# Tuning a minibinder against a Nocardia DUF222 protein

The target is a DUF222 domain-containing protein from Nocardia mangyaensis: MLRSAPEQHAATVAGQLRLGSGFATAERPDIIERLSSLDNALAAFLSDAVELELSMKDRDRPGQATTLQCWLTGWPRLVSTSSHQALTASLVEVRDDLRRQLDDVKSRNAPQRNRQTL

The starting design is an 81-residue minibinder: PERAAELVEEIFKNAGDPKKVFELGLKLMEEVKKLSVEEAKAIYAYMRDNIPEKFKDHPEGKDLAFYFALEIKKIIREKAQ

Backbone model:
């Protein structure tokens, strides 16, 4: 039985991430672990307001590019890319770049003075 | 639920045509509003899980597809209230 308002869940990497081209389904648990520090930055957003996609073109070839995209309700899409050839380094770079962008979004949404008087 | 599933398939077939994706997405939202919470969740999950592959070469369509995925999640939340 539901309460008068449904329970709302914070966004997490595990809940929001979909793998695009360049990644096999079997890699998902390891990728989630390597991106998991994003959970701290995502915690301010509701799960129904976030979609994440990680993709990679030209994997293990020259021109390899890793892209982590984040759709947030009410905001332009956030995009992080890395040209690192090493998978781990590319994941760290896109993770940290998206974290910085998410932190920036949160700063712009800081409560206004008149909301805080309540 | 059959009509909503058909609309999702039409969206996938038209991944390279953002105007068509937008038109079909609006129709999909209207059909999802008619579904039960569980049916709407199934449509959302099917769409969400297939967007990366179906739109891999179509970034404008992908942006719209994920926008509609977010809108469907909002509809699901409203249904659960």
């Amino acid at each position: 039985m539901l309460r008068s308002a449904p329970e709302q869940h914070a966004a997490t990497v595990a809940g929001q991430l979909r793998l695009g081209s360049g990644f096999a389904t079997a890699e998902r648990p390891d990728i989630i672990e390597r991106l998991s520090s994003l959970d701290n930055a995502l915690a301010a957003f509701l799960s129904d307001a976030v979609e994440l996609e990680l993709s990679m073109k030209d994997r293990d070839r020259p021109g390899q590019a890793t892209t982590l995209q984040c759709w947030l309700t009410g905001w332009p899409r956030l995009v992080s890319t890395s040209s690192h050839q090493a998978l781990t380094a590319s994941l760290v770079e896109v993770r940290d770049d998206l974290r910085r962008q998410l932190d920036d979004v949160k700063s712009r949404n800081a409560p206004q003075r008149n909301r805080q008087t309540l | 639920p059959e009509r909503a599933a058909e609309l999702v398939e039409e969206i996938f077939k038209n991944a390279g045509d953002p105007k068509k994706v937008f038109e079909l997405g609006l129709k999909l939202m209207e059909e999802v509003k008619k579904l039960s919470v569980e049916e709407a969740k199934a449509i959302y999950a099917y769409m969400r899980d297939n967007i990366p592959e179906k739109f891999k070469d179509h970034p404008e369509g992908k942006d719209l597809a994920f926008y509609f995925a977010l809108e469907i999640k909002k509809i699901i939340r409203e249904k659960a209230q």

The site centres on target strands that carry acidic Glu51 and Glu53, aromatic Trp71 and basic Arg18, with Asp48 on an adjoining helix. The binder meets this surface with helices 3 and 4.

All structures and changes in binding here are computed rather than measured. Each step modifies the working design, meaning the best so far, and is compared with it.

## 1. F66Y

Introducing F66Y into the binder sharply lowers its predicted affinity. Phe66, on helix 4, rests against the target's Glu51, Glu53 and Trp71. Tyrosine adds only a hydroxyl, yet the variant has no reliable pose, so its contacts cannot explain the loss. Phe66 stays.

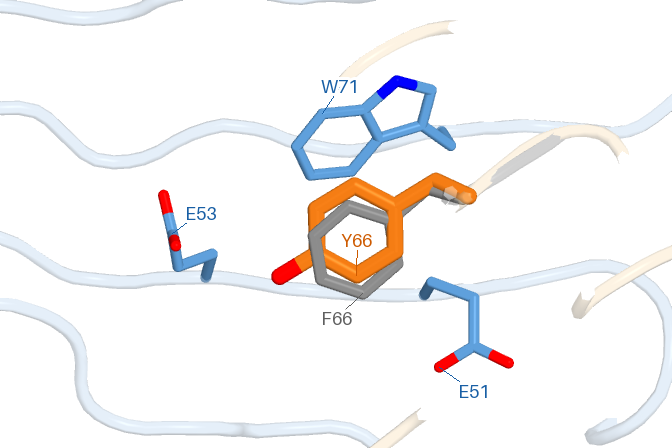
F66Y overlaid on the earlier pose near target Glu51, Glu53 and Trp71, with the old side chain gray, the new one orange and target residues blue. Dashes in these pictures mark polar contacts in a single prediction; the text goes by what most predictions agree on, which may be fewer bonds.

## 2. K62R

As a result of K62R, much predicted affinity is lost. Lys62, on helix 4, forms a salt bridge with target Glu53. Arginine keeps the charge but leaves the binder's placement uncertain, perhaps because its broader tip fits poorly. Lys62 stays.

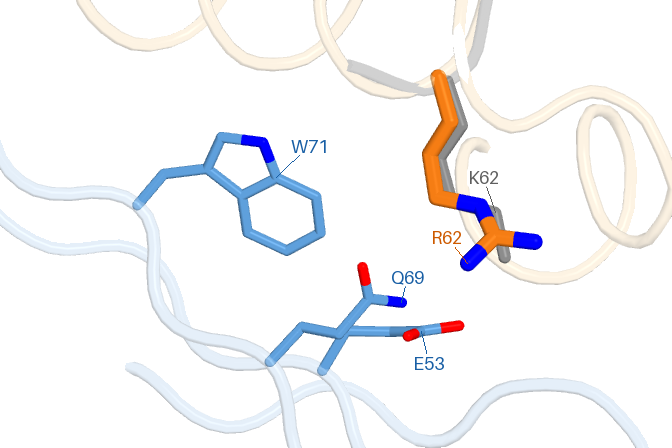
K62R beside target Glu53, Gln69 and Trp71.

## 3. R77K

The R77K variant is expected to lose much of its affinity. The binder's Arg77, on helix 4, pairs with target Asp48, whereas lysine yields no dependable pose. Arginine is retained; its reach and multiple hydrogen-bond donors may matter beyond its charge.

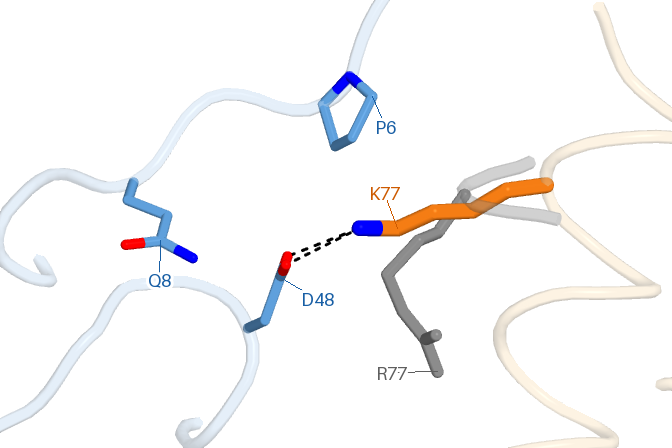
R77K beside target Pro6, Gln8 and Asp48.

## 4. Q81F

Swapping in Q81F is predicted to leave a far weaker binder. Gln81, the binder's last residue, lies in a loop and makes no lasting target contact. The variant cannot be placed reliably and is dropped, with no contact to explain why.

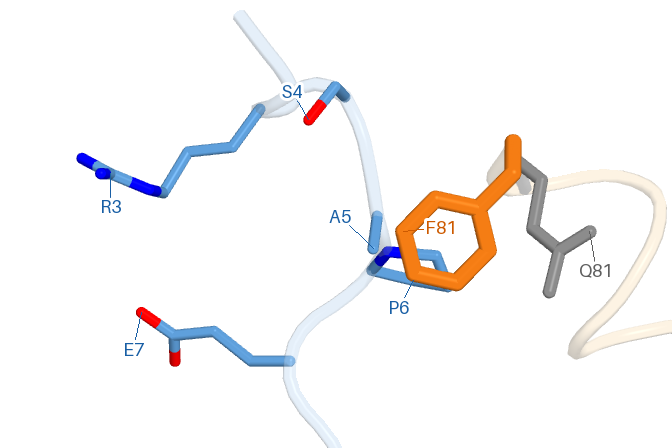
Q81F overlaid on the earlier pose near target Arg3 through Glu7.

## 5. R48K

Introducing R48K greatly lowers computed affinity. Arg48, on helix 3, lies against target Arg18, bringing two positive charges together. Lysine preserves both the contact and the like-charge pairing, so the loss is unexplained. Arg48 stays.

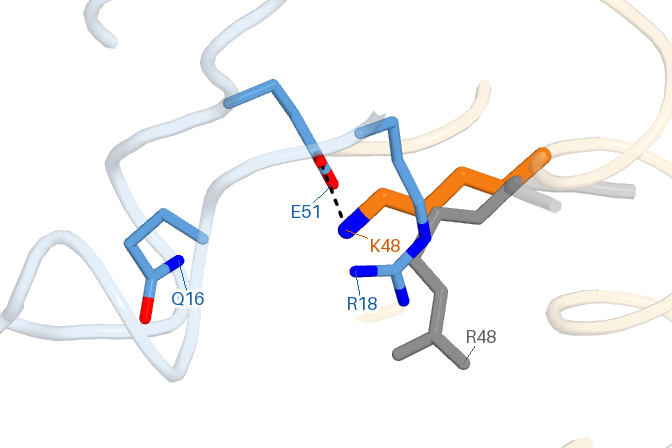
R48K beside target Gln16, Arg18 and Glu51.

## 6. K73E

With K73E, predicted affinity falls steeply. Lys73, on helix 4, hydrogen-bonds to the target backbone at Ser47 and Val50, touches Asp48 and forms a salt bridge with Glu51. Glutamate gives no trustworthy pose, plausibly because it cannot donate those bonds and repels the acids. Lys73 stays.

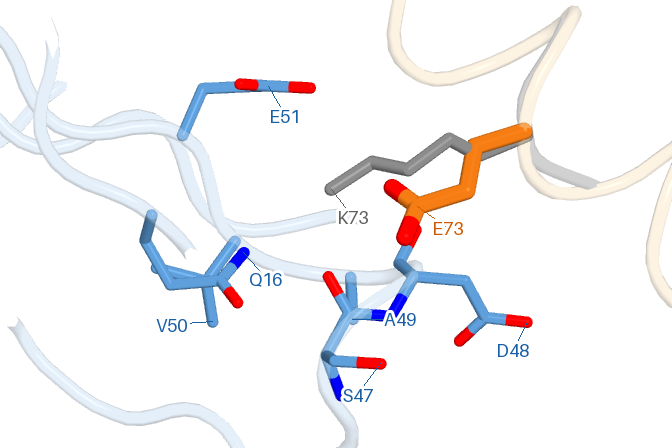
K73E overlaid on the earlier pose near target Ser47, Asp48, Val50 and Glu51.

## 7. Y44F

The Y44F variant is predicted to bind far more weakly. Tyr44, on helix 3, touches target Glu51 and hydrogen-bonds to it. Without the hydroxyl the pose becomes uncertain, suggesting that this bond helps seat the binder. Tyr44 is retained.

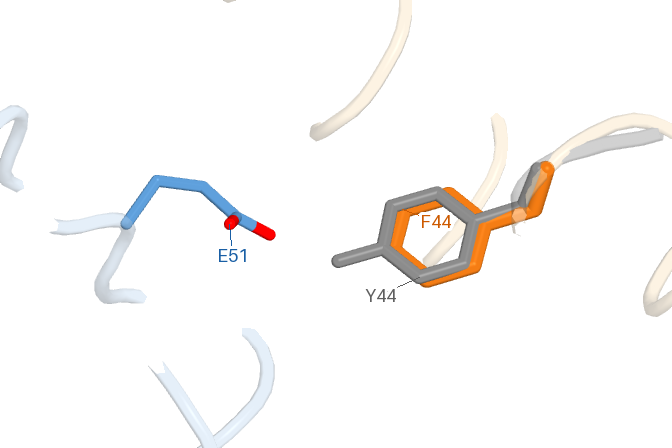
Y44F beside target Glu51.

## 8. R77F

Swapping in R77F greatly weakens modelled binding. Phenylalanine cannot replace the salt bridge to target Asp48, and no convincing pose emerges. Together with step 3, this suggests a specific preference for arginine. The starting sequence remains the working design.

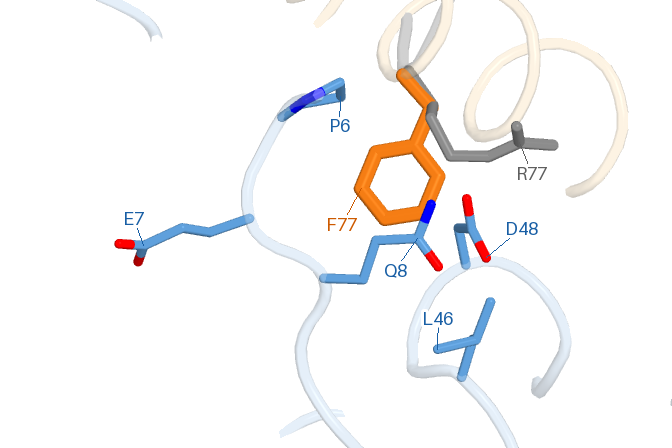
R77F overlaid on the earlier pose near target Pro6, Gln8, Leu46 and Asp48.

## 9. E38K+F66Y

Introducing E38K+F66Y raises predicted affinity, and both substitutions enter the working design. The binder's Tyr66 keeps the ring contacts with target Glu51, Glu53 and Trp71 and adds a hydrogen bond to Glu53. Position 38, on helix 3, has no persistent target contact before or after.

F66Y alone was strongly unfavorable, so the new bond cannot take all the credit. Lys38 may act indirectly, perhaps by making the binder's overall charge better suited to an acidic site.

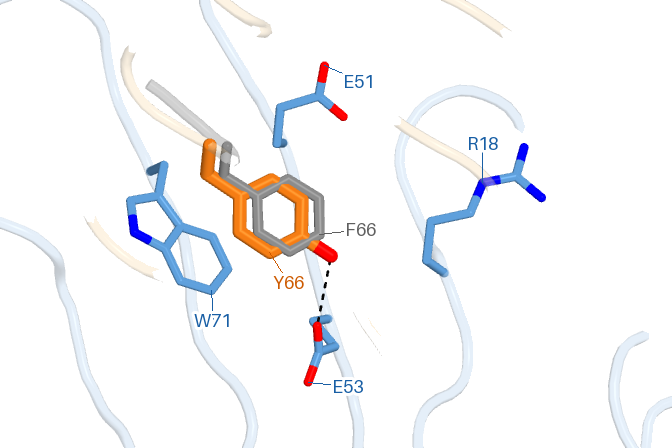
F66Y beside target Arg18, Glu51, Glu53 and Trp71.

## 10. L26K+R48K

As a result of L26K+R48K, predicted affinity is lost, and neither is kept. Position 26, on helix 2, does not steadily engage the target with either residue, while Lys48 still faces target Arg18. The loss echoes step 5, but the two effects cannot be separated here.

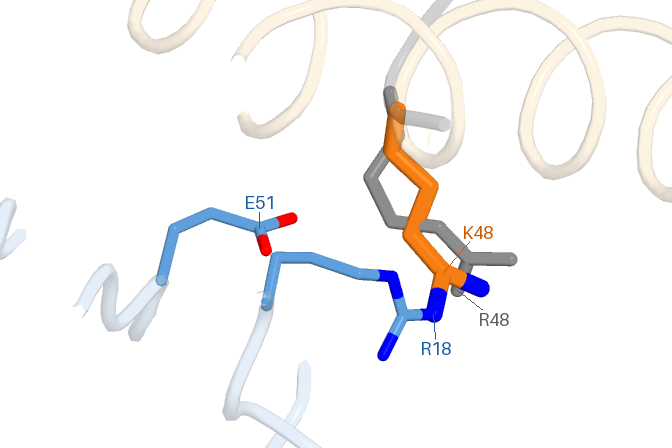
R48K beside target Arg18 and Glu51.

## 11. A69L

The A69L variant is expected to bind much more weakly. Ala69, on helix 4, only grazes target Glu51. With the larger leucine there is no reliable pose to reveal a cause. Ala69 stays.

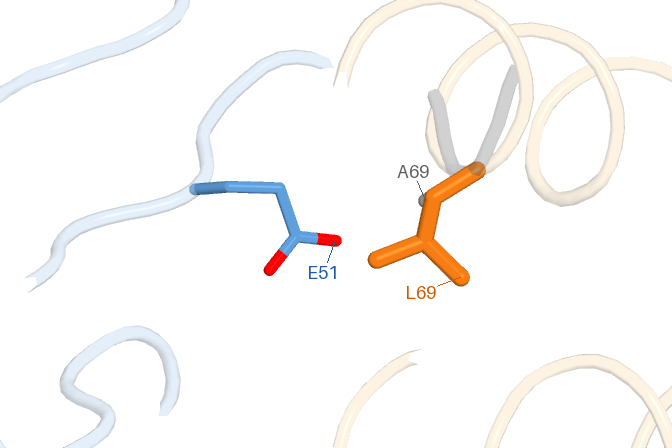
A69L overlaid on the earlier pose near target Glu51.

## 12. Y67H

Swapping in Y67H gives a stronger predicted binder, which becomes the working design. Tyr67, on helix 4, has no stable target contact, whereas histidine settles against target Trp71. The smaller ring may fit better beside the indole, apparently outweighing the loss of a salt bridge between binder Asp63 and target Arg77.

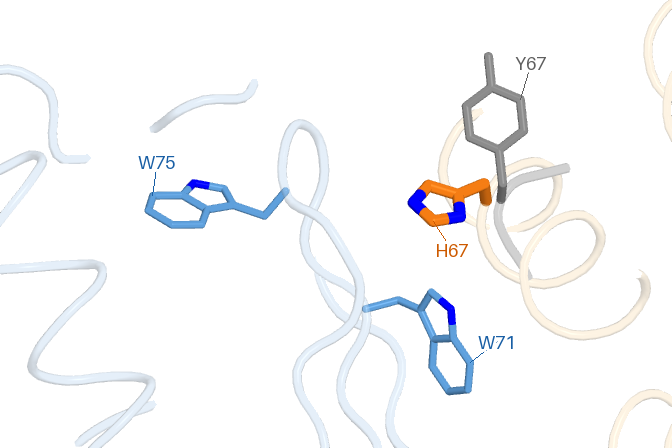
Y67H beside target Trp71 and Trp75.

## 13. E71D

Introducing E71D leaves computed affinity about the same. Neither acid at binder position 71, on helix 4, holds a contact with the target, so shortening the side chain probably matters little. Glu71 stays.

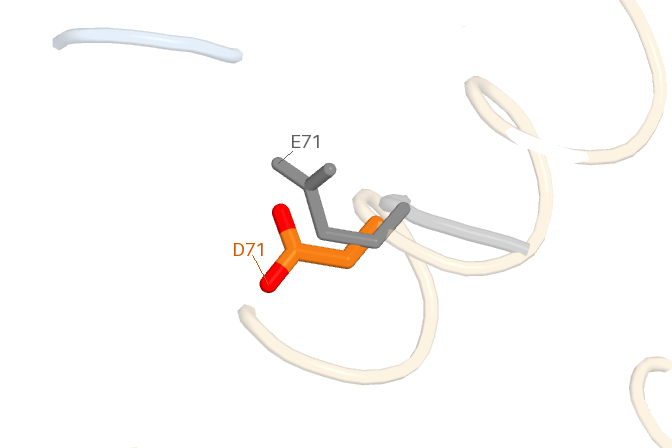
E71D, with no target residue near enough to draw.

## 14. K62Q

With K62Q, predicted affinity is essentially neither gained nor lost. Glutamine trades the salt bridge with target Glu53 for hydrogen bonds to Glu53 and Gln69, and still touches Trp71. Binder Asp63 also gains contact with target Arg77. These changes seem to balance, so a positive charge looks dispensable here. The working design keeps Lys62.

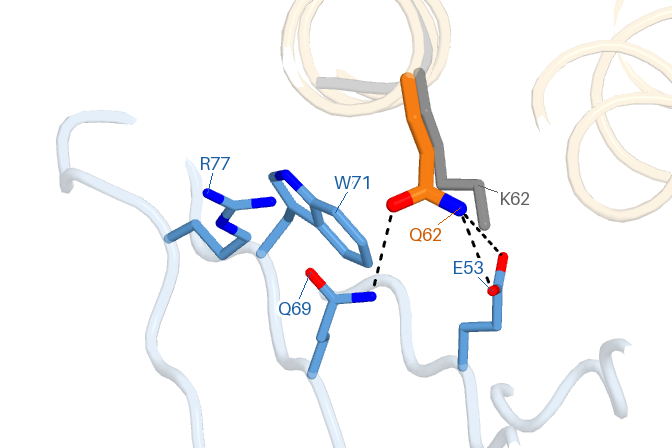
K62Q beside target Glu53, Gln69, Trp71 and Arg77.

## 15. R48Q

The R48Q variant is predicted to lose affinity and is set aside. Glutamine removes the like charge beside target Arg18, still touches it and hydrogen-bonds to target Glu51. However, binder Leu70 loses contact with target Leu72. Removing the charge is apparently not enough.

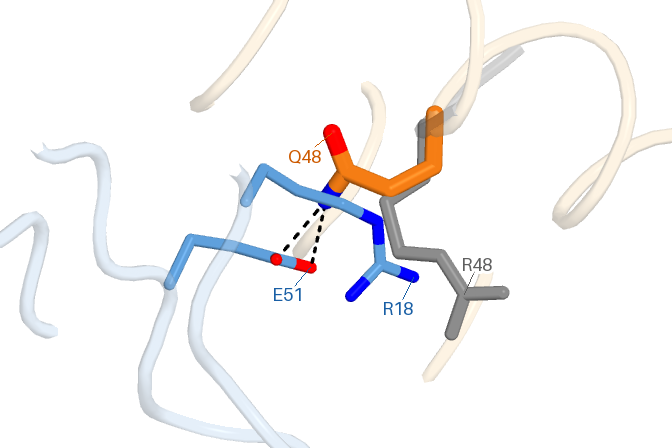
R48Q beside target Arg18 and Glu51.

## 16. A69L

Swapping in A69L, now alongside His67, leaves predicted binding about equal. Leucine presses against target Glu51, while binder Tyr44 loses its packing there, possibly an even trade. Ala69 stays. The contrast with step 11 shows how much a substitution's predicted effect can depend on its neighbours.

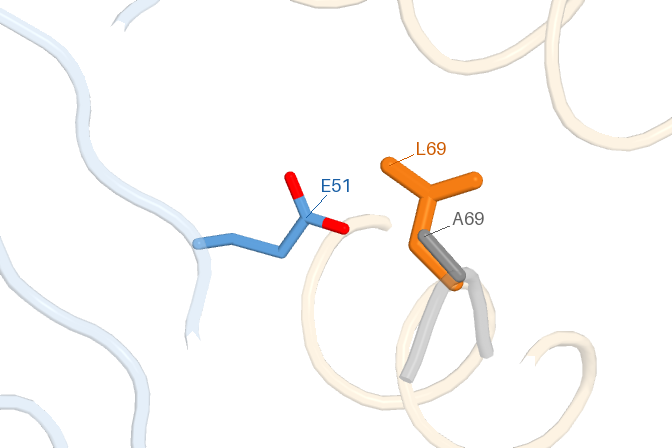
A69L beside target Glu51.

## 17. K73Q

Introducing K73Q lowers predicted affinity. Glutamine still touches target Asp48 but loses the backbone bonds to Ser47 and Val50 and the salt bridge with Glu51. Binder Tyr44 also stops packing against that glutamate. As in step 6, the site appears to favor lysine's charged amino group, and Lys73 stays.

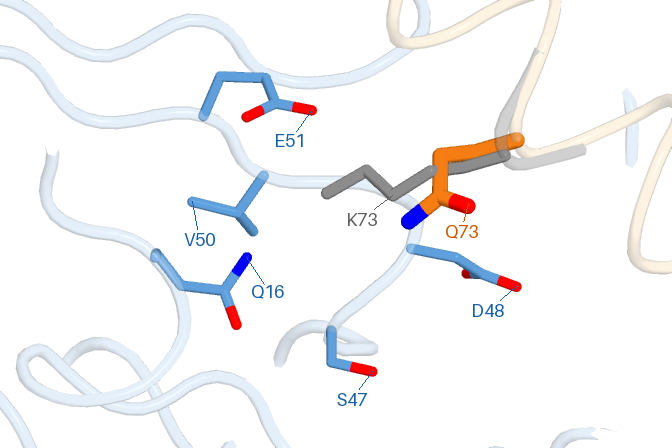
K73Q beside target Ser47, Asp48, Val50 and Glu51.

## 18. R48S

As a result of R48S, predicted affinity is gained, and the substitution is kept. Serine removes the like charge and makes two hydrogen bonds with target Arg18, one involving backbone. That arginine also gains a hydrogen bond with binder Tyr44 and contact with binder Pro52. Given the losses with lysine and glutamine, a short, neutral side chain probably gives Arg18 room to settle.

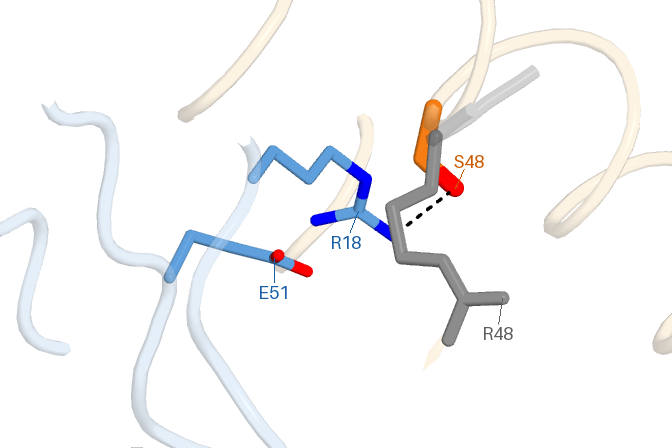
R48S beside target Arg18 and Glu51.

## The resulting design

The best design carries E38K+R48S+F66Y+Y67H. It has a confidently modelled interface and is predicted to bind far better than the start: PERAAELVEEIFKNAGDPKKVFELGLKLMEEVKKLSVKEAKAIYAYMSDNIPEKFKDHPEGKDLAYHFALEIKKIIREKAQ

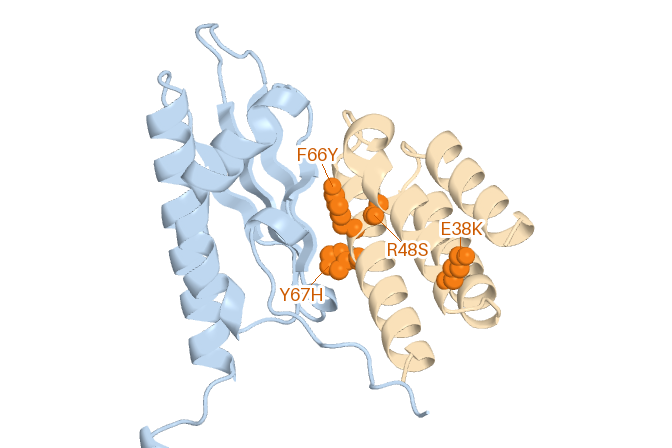
The final complex, with the target pale blue, the binder pale orange and the substituted side chains as orange spheres.

## What this target wants

Around the target's acids, the predictions favor hydrogen-bond donors and particular cations: binder Lys73 for Glu51 and the nearby backbone, Arg77 for Asp48, and Tyr44 for Glu51. Binder position 62 can meet target Glu53 with lysine or glutamine.

Against target Trp71, they favor the binder's His67 and Tyr66 rings, the latter accompanied by Lys38. Binder Leu70, never varied, supplies broad nonpolar contact. Opposite target Arg18, they favor a small polar serine at binder position 48, beside the salt bridge from binder Asp49.

The predictions argue against neutralizing or reversing the binder's Lys73, removing the Tyr44 hydroxyl, replacing Arg77, or placing arginine at 62, lysine or glutamine at 48, or phenylalanine at 81. Leucine at 69 is neutral at best. Even swaps that preserve charge can carry a large predicted cost at this site.